# Designing a nanobody against the small subunit of nitrite reductase

The target was the small subunit of a bacterial NADH-dependent nitrite reductase. Its modelled binding site spanned β-strands and neighbouring loops.

Target sequence: MSNWTKIVALNDIPKLGSRVVRSAKGEIAIFRTGDDRVFALHNACPHKGGPLSQGIVYGDKVACPLHGWKIGLADGNAEEPDEGHTACVAVKLEDGQVYLEL

Starting nanobody: QVQLVESGGGLVQAGGSLRLSCAASGSTSSILYMGWYRQAPGKQRELVAAIDNYGITVYGDFVKGRFTISRGNAKNTVYLQMNSLSVEDTAVYYCAASALVDPEINEVYWGQGTQVTVSS

Modelled complex:
């Protein structure tokens, strides 16, 4: 049985920004897109581990702060020609509240 | 706690150029990146260009080499050189700065916006 943990309200995540939460599995970055979708990734770029939470958020992507790798927020995959993957965390938005499956 | 003031917008003929400027003030040492987003009526705000403290730049796909972002010596000012403008570039252009409010929150601050209108 999956366990959904209430984390924060949507409005507590900056639009086109992020909020970091700590879990038993490490830091998780929660991103809010310009159209108010939310995505969660482990907070490490697949290239050299830079914190994705500090990257440039645009569309459905984030650009890693160290070397500019473009990571898809929905799937955690680096955009070609780069290769790499950051683990996704399942997220849902219910009644204005953001939940993570931890 | 970061204030942004844009300038340089206006009316320009298709094929022409504009240069936008944005100056940041306040808690500028916490800025992670600055950039430009644009929004046309009824559309979502979309990235035009951004530059971070390491010099990494990102451009929206629609830019296609026509625009160049740069920053001033103190990293509190960014410029957007916009060349080969077309009617589709008409929008309000917003300066944005991403800054750490505390170790766990990356907030985005916005300027008031400057109108760019490209006439055919």
């Amino acid at each position: 049985m999956s366990n959904w943990t209430k984390i924060v309200a949507l409005n507590d995540i900056p639009k086109l920004g992020s909020r970091v939460v700590r879990s038993a599995k490490g830091e998780i970055a929660i991103f809010r897109t310009g159209d108010d979708r939310v995505f969660a990734l482990h907070n490490a770029c697949p290239h050299k581990g830079g914190p994705l939470s500090q990257g440039i958020v645009y569309g459905d992507k984030v650009a890693c702060p160290l070397h500019g790798w473009k990571i898809g927020l929905a799937d955690g995959n680096a955009e070609e020609p780069d290769e790499g993957h950051t683990a996704c965390v399942a997220v849902k938005l219910e009644d204005g509240q953001v939940y993570l499956e931890l | 706690q970061v204030q942004l003031v844009e300038s340089g917008g206006g009316l320009v003929q298709a094929g022409g150029s504009l240069r936008l400027s944005c100056a940041a003030s306040g808690s500028t040492s916490s800025i992670l990146y600055m950039g430009w987003y644009r929004q046309a009526p009824g559309k979502q705000r979309e990235l035009v260009a951004a530059i971070d403290n390491y010099g990494i730049t990102v451009y929206g796909d629609f830019v296609k080499g026509r625009f160049t972002i740069s920053r001033g010596n103190a990293k509190n000012t960014v410029y957007l050189q916009m060349n080969s403008l077309s009617v589709e570039d008409t929008a309000v252009y917003y300066c944005a700065a991403s800054a750490l409010v505390d170790p766990e929150i990356n907030e985005v601050y916005w300027g008031q916006g400057t109108q760019v209108t490209v006439s055919s």

Residues were numbered sequentially along each chain, without an antibody numbering scheme. Every structure and effect on binding came from a computational model's assessment of the interface, not from measurement.

Initially, the nanobody's CDR1 and CDR2 loops covered target Q54, G55, I56, Y58 and H67, while CDR3 ran along target P14, L16 and S18 to V20. Framework residues Y37 and W110 met target L16. Each variant was made from, and compared with, the best design so far, called the parent sequence. All replacements were in the nanobody.

## 1. V108S

The CDR3 replacement V108S was predicted to be deleterious and was discarded. Valine had rested against target L16, which the smaller, polar serine only grazed. Other CDR3 residues lost contact with target P14 and a backbone hydrogen bond to target S18, suggesting that nonpolar packing here steadied the loop.

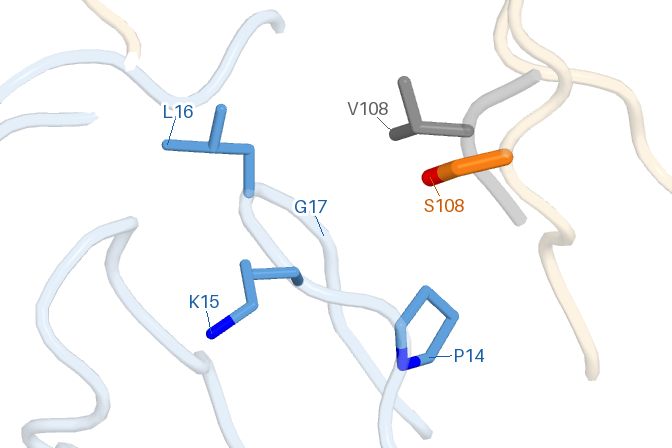
V108S beside target P14, K15 and L16, with the old side chain gray, the new one orange and target residues blue. These views use one predicted model apiece and draw its polar contacts as dashes; some don't hold up in repeat predictions, and the text doesn't count them.

## 2. A50Y/V108Y

Combining A50Y in CDR2 with V108Y was predicted to be strongly deleterious. The original side chains had touched target I56 and L16, respectively, but the variant could not be placed reliably. Either bulky ring may have crowded the interface.

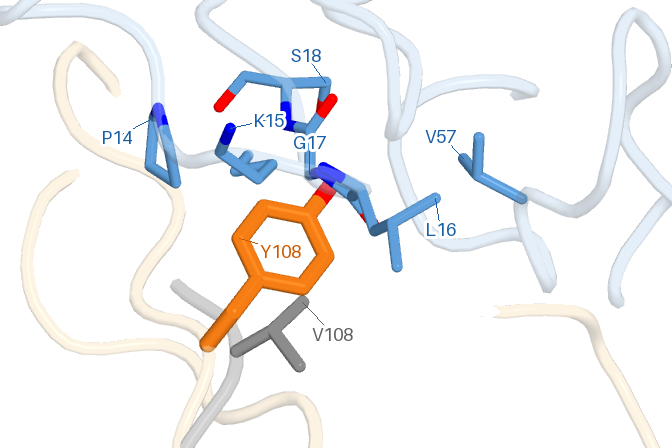
V108Y laid onto the parent's pose, near target P14, L16 and V57.

## 3. V58R/N106D

V58R in CDR2 with N106D in CDR3 was also predicted to be strongly deleterious. Valine had contacted target I56 and Y58, while asparagine had hydrogen-bonded to the backbone of target S18 and S53. No dependable arrangement emerged, possibly because burying either new charge was costly.

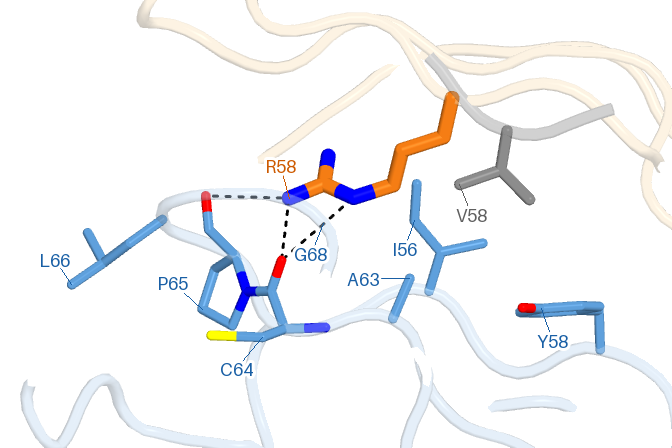
V58R near target I56, Y58 and A63.

## 4. N106V

N106V was predicted to be beneficial, and this variant became the parent sequence. Valine kept the backbone hydrogen bond with target S18, gave up the bond to target S53, and settled against target Q54. Its β-branched side chain, which favors an extended backbone, may have suited pairing with the target strand.

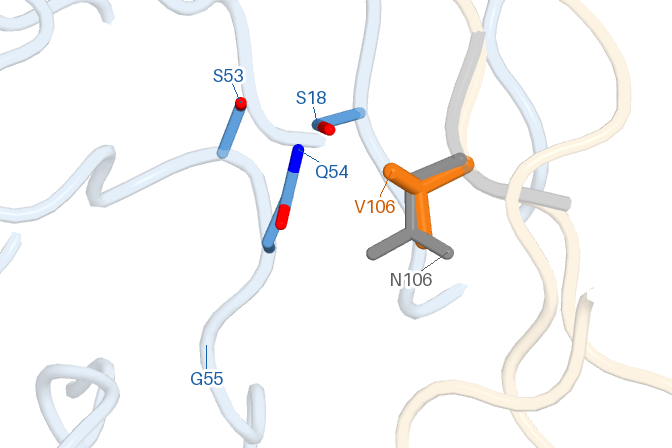
N106V beside target S18, S53 and Q54.

## 5. L32F/Y33F

The CDR1 pair L32F/Y33F was predicted to be markedly deleterious. Position 32 still met target Q54. F33 retained target G55 and I56 and reached P65, but lacked tyrosine's hydrogen bond to the target V57 backbone. Despite new contacts elsewhere, CDR2 lost packing against target L66 and H67, so the nanobody may have shifted. Neither replacement could be blamed alone.

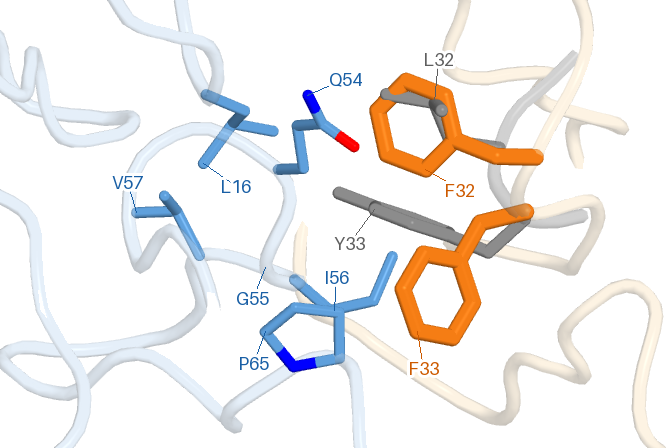
L32F/Y33F near target Q54, I56, V57 and P65.

## 6. L32F/Y54F

Pairing L32F with the CDR2 replacement Y54F was predicted to be strongly deleterious. F32 again touched target Q54, while F54 only brushed target L66, where tyrosine had packed. L32F was shared with the previous variant, hinting that its ring fitted poorly, although it was never tested alone.

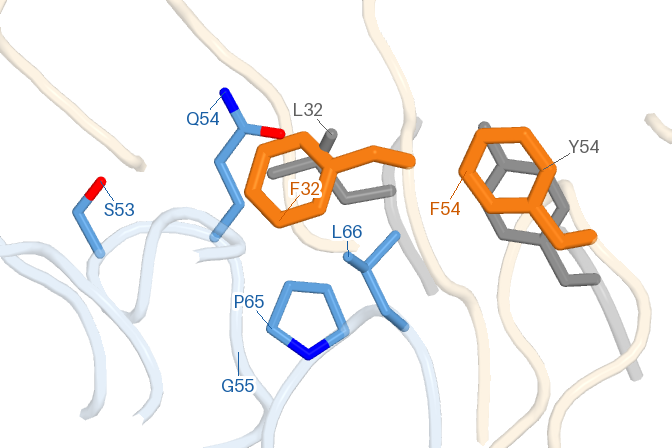
L32F/Y54F near target Q54, P65 and L66.

## 7. V106R/V108M

A strongly deleterious effect was predicted for V106R/V108M. Arginine still reached target Q54 but lost the backbone bond with S18, and methionine made only glancing contact with target L16. CDR3 also released target P14. One or both longer side chains may have displaced the loop.

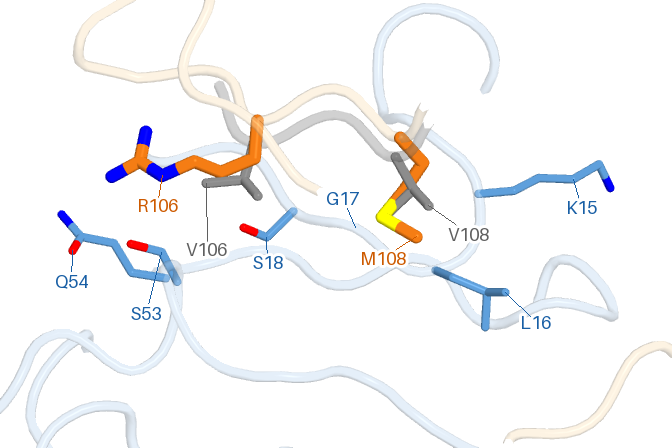
V106R/V108M beside target L16, S18 and Q54.

## 8. V106P

V106P was predicted to be severely deleterious. The modelled complex became uncertain. Proline lacks a backbone amide hydrogen and restricts the chain's shape, so it probably could not reproduce valine's pairing with target S18.

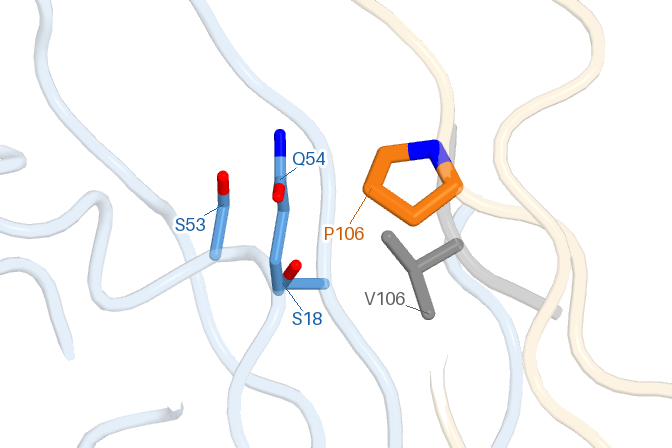
V106P beside target S18, S53 and Q54.

## 9. I56V/V108P

Together, I56V in CDR2 and V108P were predicted to be beneficial, and both were carried forward. The shorter V56 kept target L66 and H67 and added G68, while nanobody V58 gained contact with target I56. Proline preserved the packing against target L16 and may have stiffened CDR3 in a useful shape. Their contributions could not be separated.

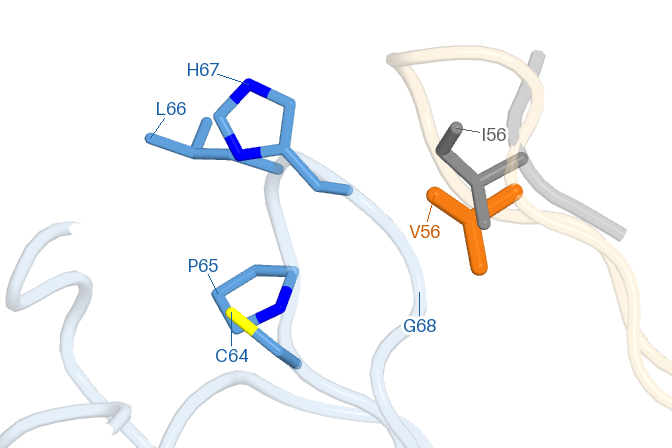
I56V beside target L66, H67 and G68.

## 10. Y33I/E104Q/P108D

The variant Y33I/E104Q/P108D was predicted to be strongly deleterious. In the parent sequence, Y33 had engaged target G55 to V57, E104 in CDR3 had paired with the target V20 backbone, and P108 had covered target L16. The variant had no trustworthy placement. Removing the aromatic ring or putting a charge beside leucine could each have contributed.

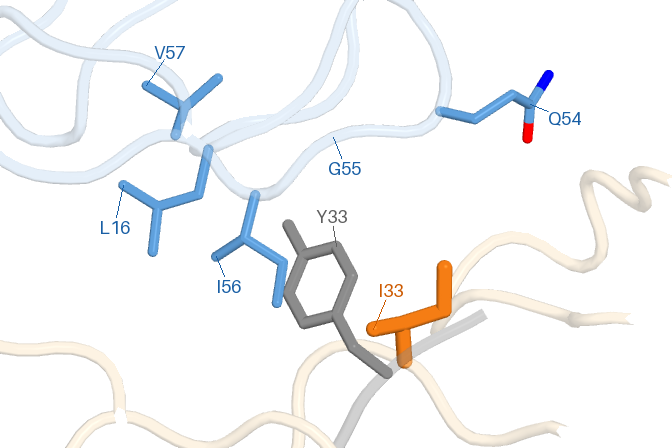
Y33I near target G55, I56 and V57.

## 11. D52T/E107K

D52T in CDR2 and E107K in CDR3 were jointly predicted to be beneficial and entered the parent sequence. Their own contacts hardly changed: position 52 skimmed target I56 and P65, and position 107 lay against target P14. Nanobody L47 gained target I56 and nanobody V58 gained target A63, whereas the Y33 hydrogen bond to target V57 and the V56 contact with target G68 disappeared. Removing negative charge may have helped, but the contacts offered no clear explanation.

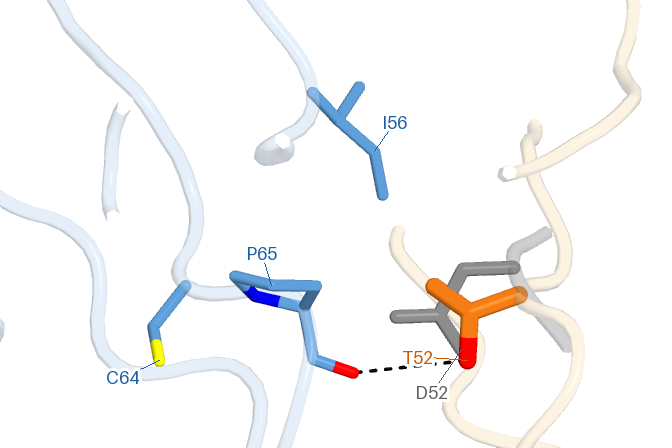
D52T near target I56, C64 and P65.

## 12. T28I

In CDR1, T28I was predicted to be neutral, leaving the parent sequence unchanged. Neither side chain made a lasting contact with the target.

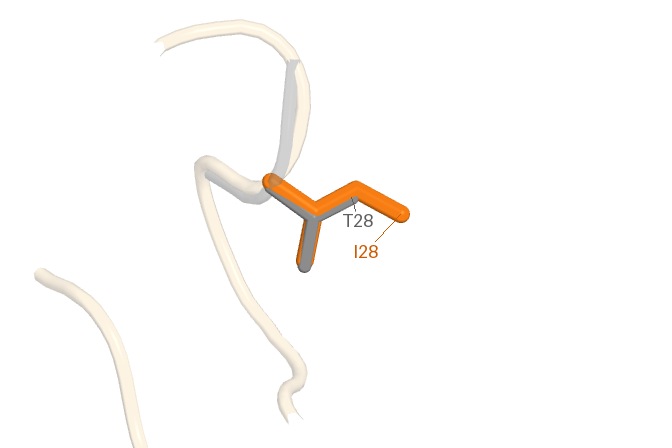
T28I, with no target residue close enough to be drawn.

## 13. V56I/V58I

The prediction for V56I/V58I was neutral, and the pair was not kept. Nanobody position 56 still touched target H67, while position 58 added target G68 to its contacts with I56, Y58 and A63. This patch apparently tolerated slightly larger aliphatic groups without rewarding them.

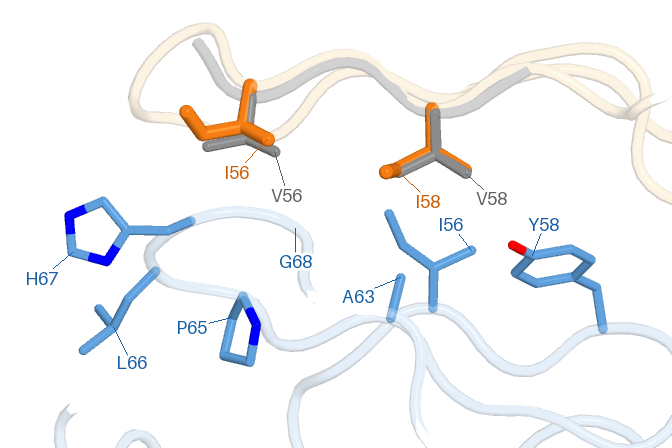
V56I/V58I near target I56, Y58, H67 and G68.

## 14. K107Y

K107Y was predicted to be neutral and was not retained. Tyrosine lay against target P14, as lysine and glutamate had, suggesting that this contact required no particular side chain.

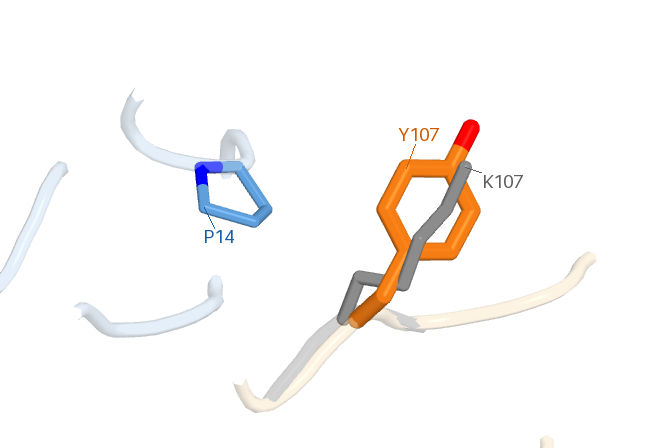
K107Y beside target P14.

## 15. T28I/T57I/D102T

With one replacement in each CDR, T28I/T57I/D102T was predicted to be beneficial and was adopted. None of these positions touched the target consistently, before or after. Nanobody T52 and V56 gained packing against target I56 and L66, respectively, while nanobody V58 lost target A63. The effect was presumably indirect, and the earlier neutrality of T28I pointed toward the other replacements or the combination.

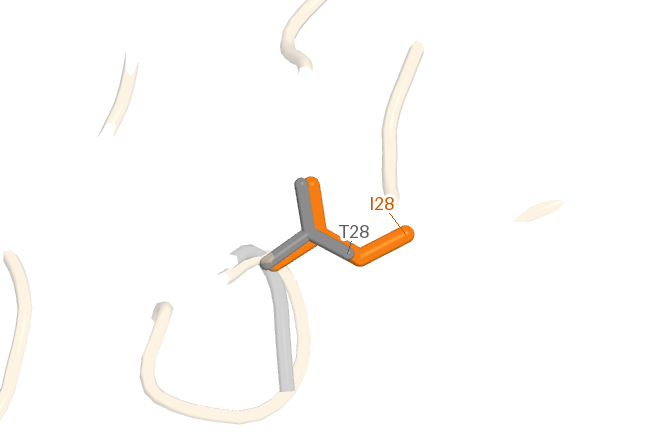
T28I, with no target residue within drawing range.

## 16. Y33Q/V106R/P108N

Y33Q/V106R/P108N was predicted to be deleterious and was set aside. Each new residue hydrogen-bonded to the target backbone: Q33 to Q54 and G55, R106 to S53 and G55, and N108 to K15 and L16. However, position 106 lost its pairing with target S18, position 108 moved its packing from target L16 to P14, and nanobody I105 and K107 left that proline. The added polar bonds apparently did not compensate.

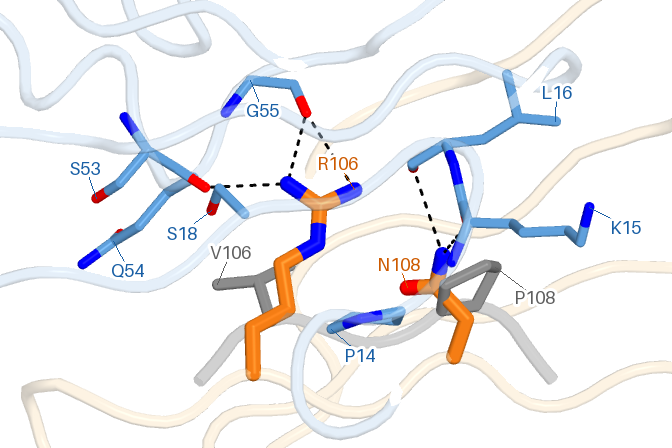
V106R/P108N near target P14, L16, S18 and S53.

## The resulting design

The best design was variant 15, carrying T28I/D52T/I56V/T57I/D102T/N106V/E107K/V108P. It was predicted to bind far better than the starting nanobody, and its interface was modelled with confidence.

Final sequence: QVQLVESGGGLVQAGGSLRLSCAASGSISSILYMGWYRQAPGKQRELVAAITNYGVIVYGDFVKGRFTISRGNAKNTVYLQMNSLSVEDTAVYYCAASALVTPEIVKPYWGQGTQVTVSS

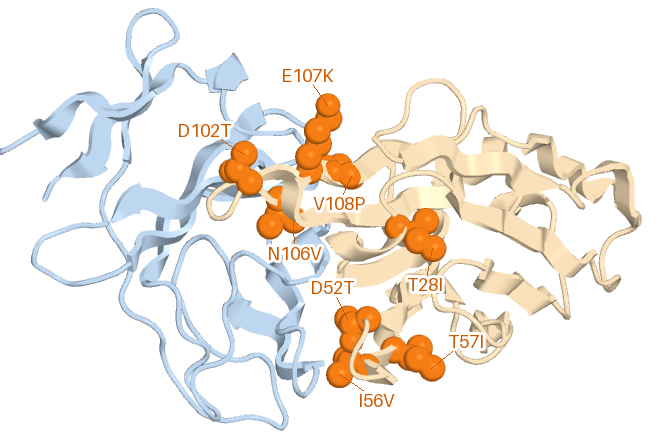
The whole final complex, with the target pale blue, the nanobody pale orange and side chains that differ from the start as orange spheres.

## What this target wanted from a binder

The predictions favored a CDR3 whose backbone paired with target V20 and S18 through positions 104 and 106, with I105 and the more permissive position 107 against target P14. Valine served best at 106. At 108, compact nonpolar valine or proline joined framework Y37 and W110 around target L16.

They also favored largely nonpolar cover of target I56 and Y58, supplied by nanobody Y33, L47, A50, T52 and V58. Nanobody L32 met target Q54, while nanobody Y54 and V56 lay on the target loop at L66 and H67. Valine or isoleucine suited nanobody positions 56 and 58.

The clearest replacements to avoid were proline at 106 and serine at 108. Evidence from combinations alone also weighed against charge at 58 or 106, larger or other polar residues at 108, aromatic rings at 32 or 50, and replacing Y33 or Y54. Overall, the predictions favored preserving backbone pairing and close nonpolar packing over adding hydrogen bonds at their expense.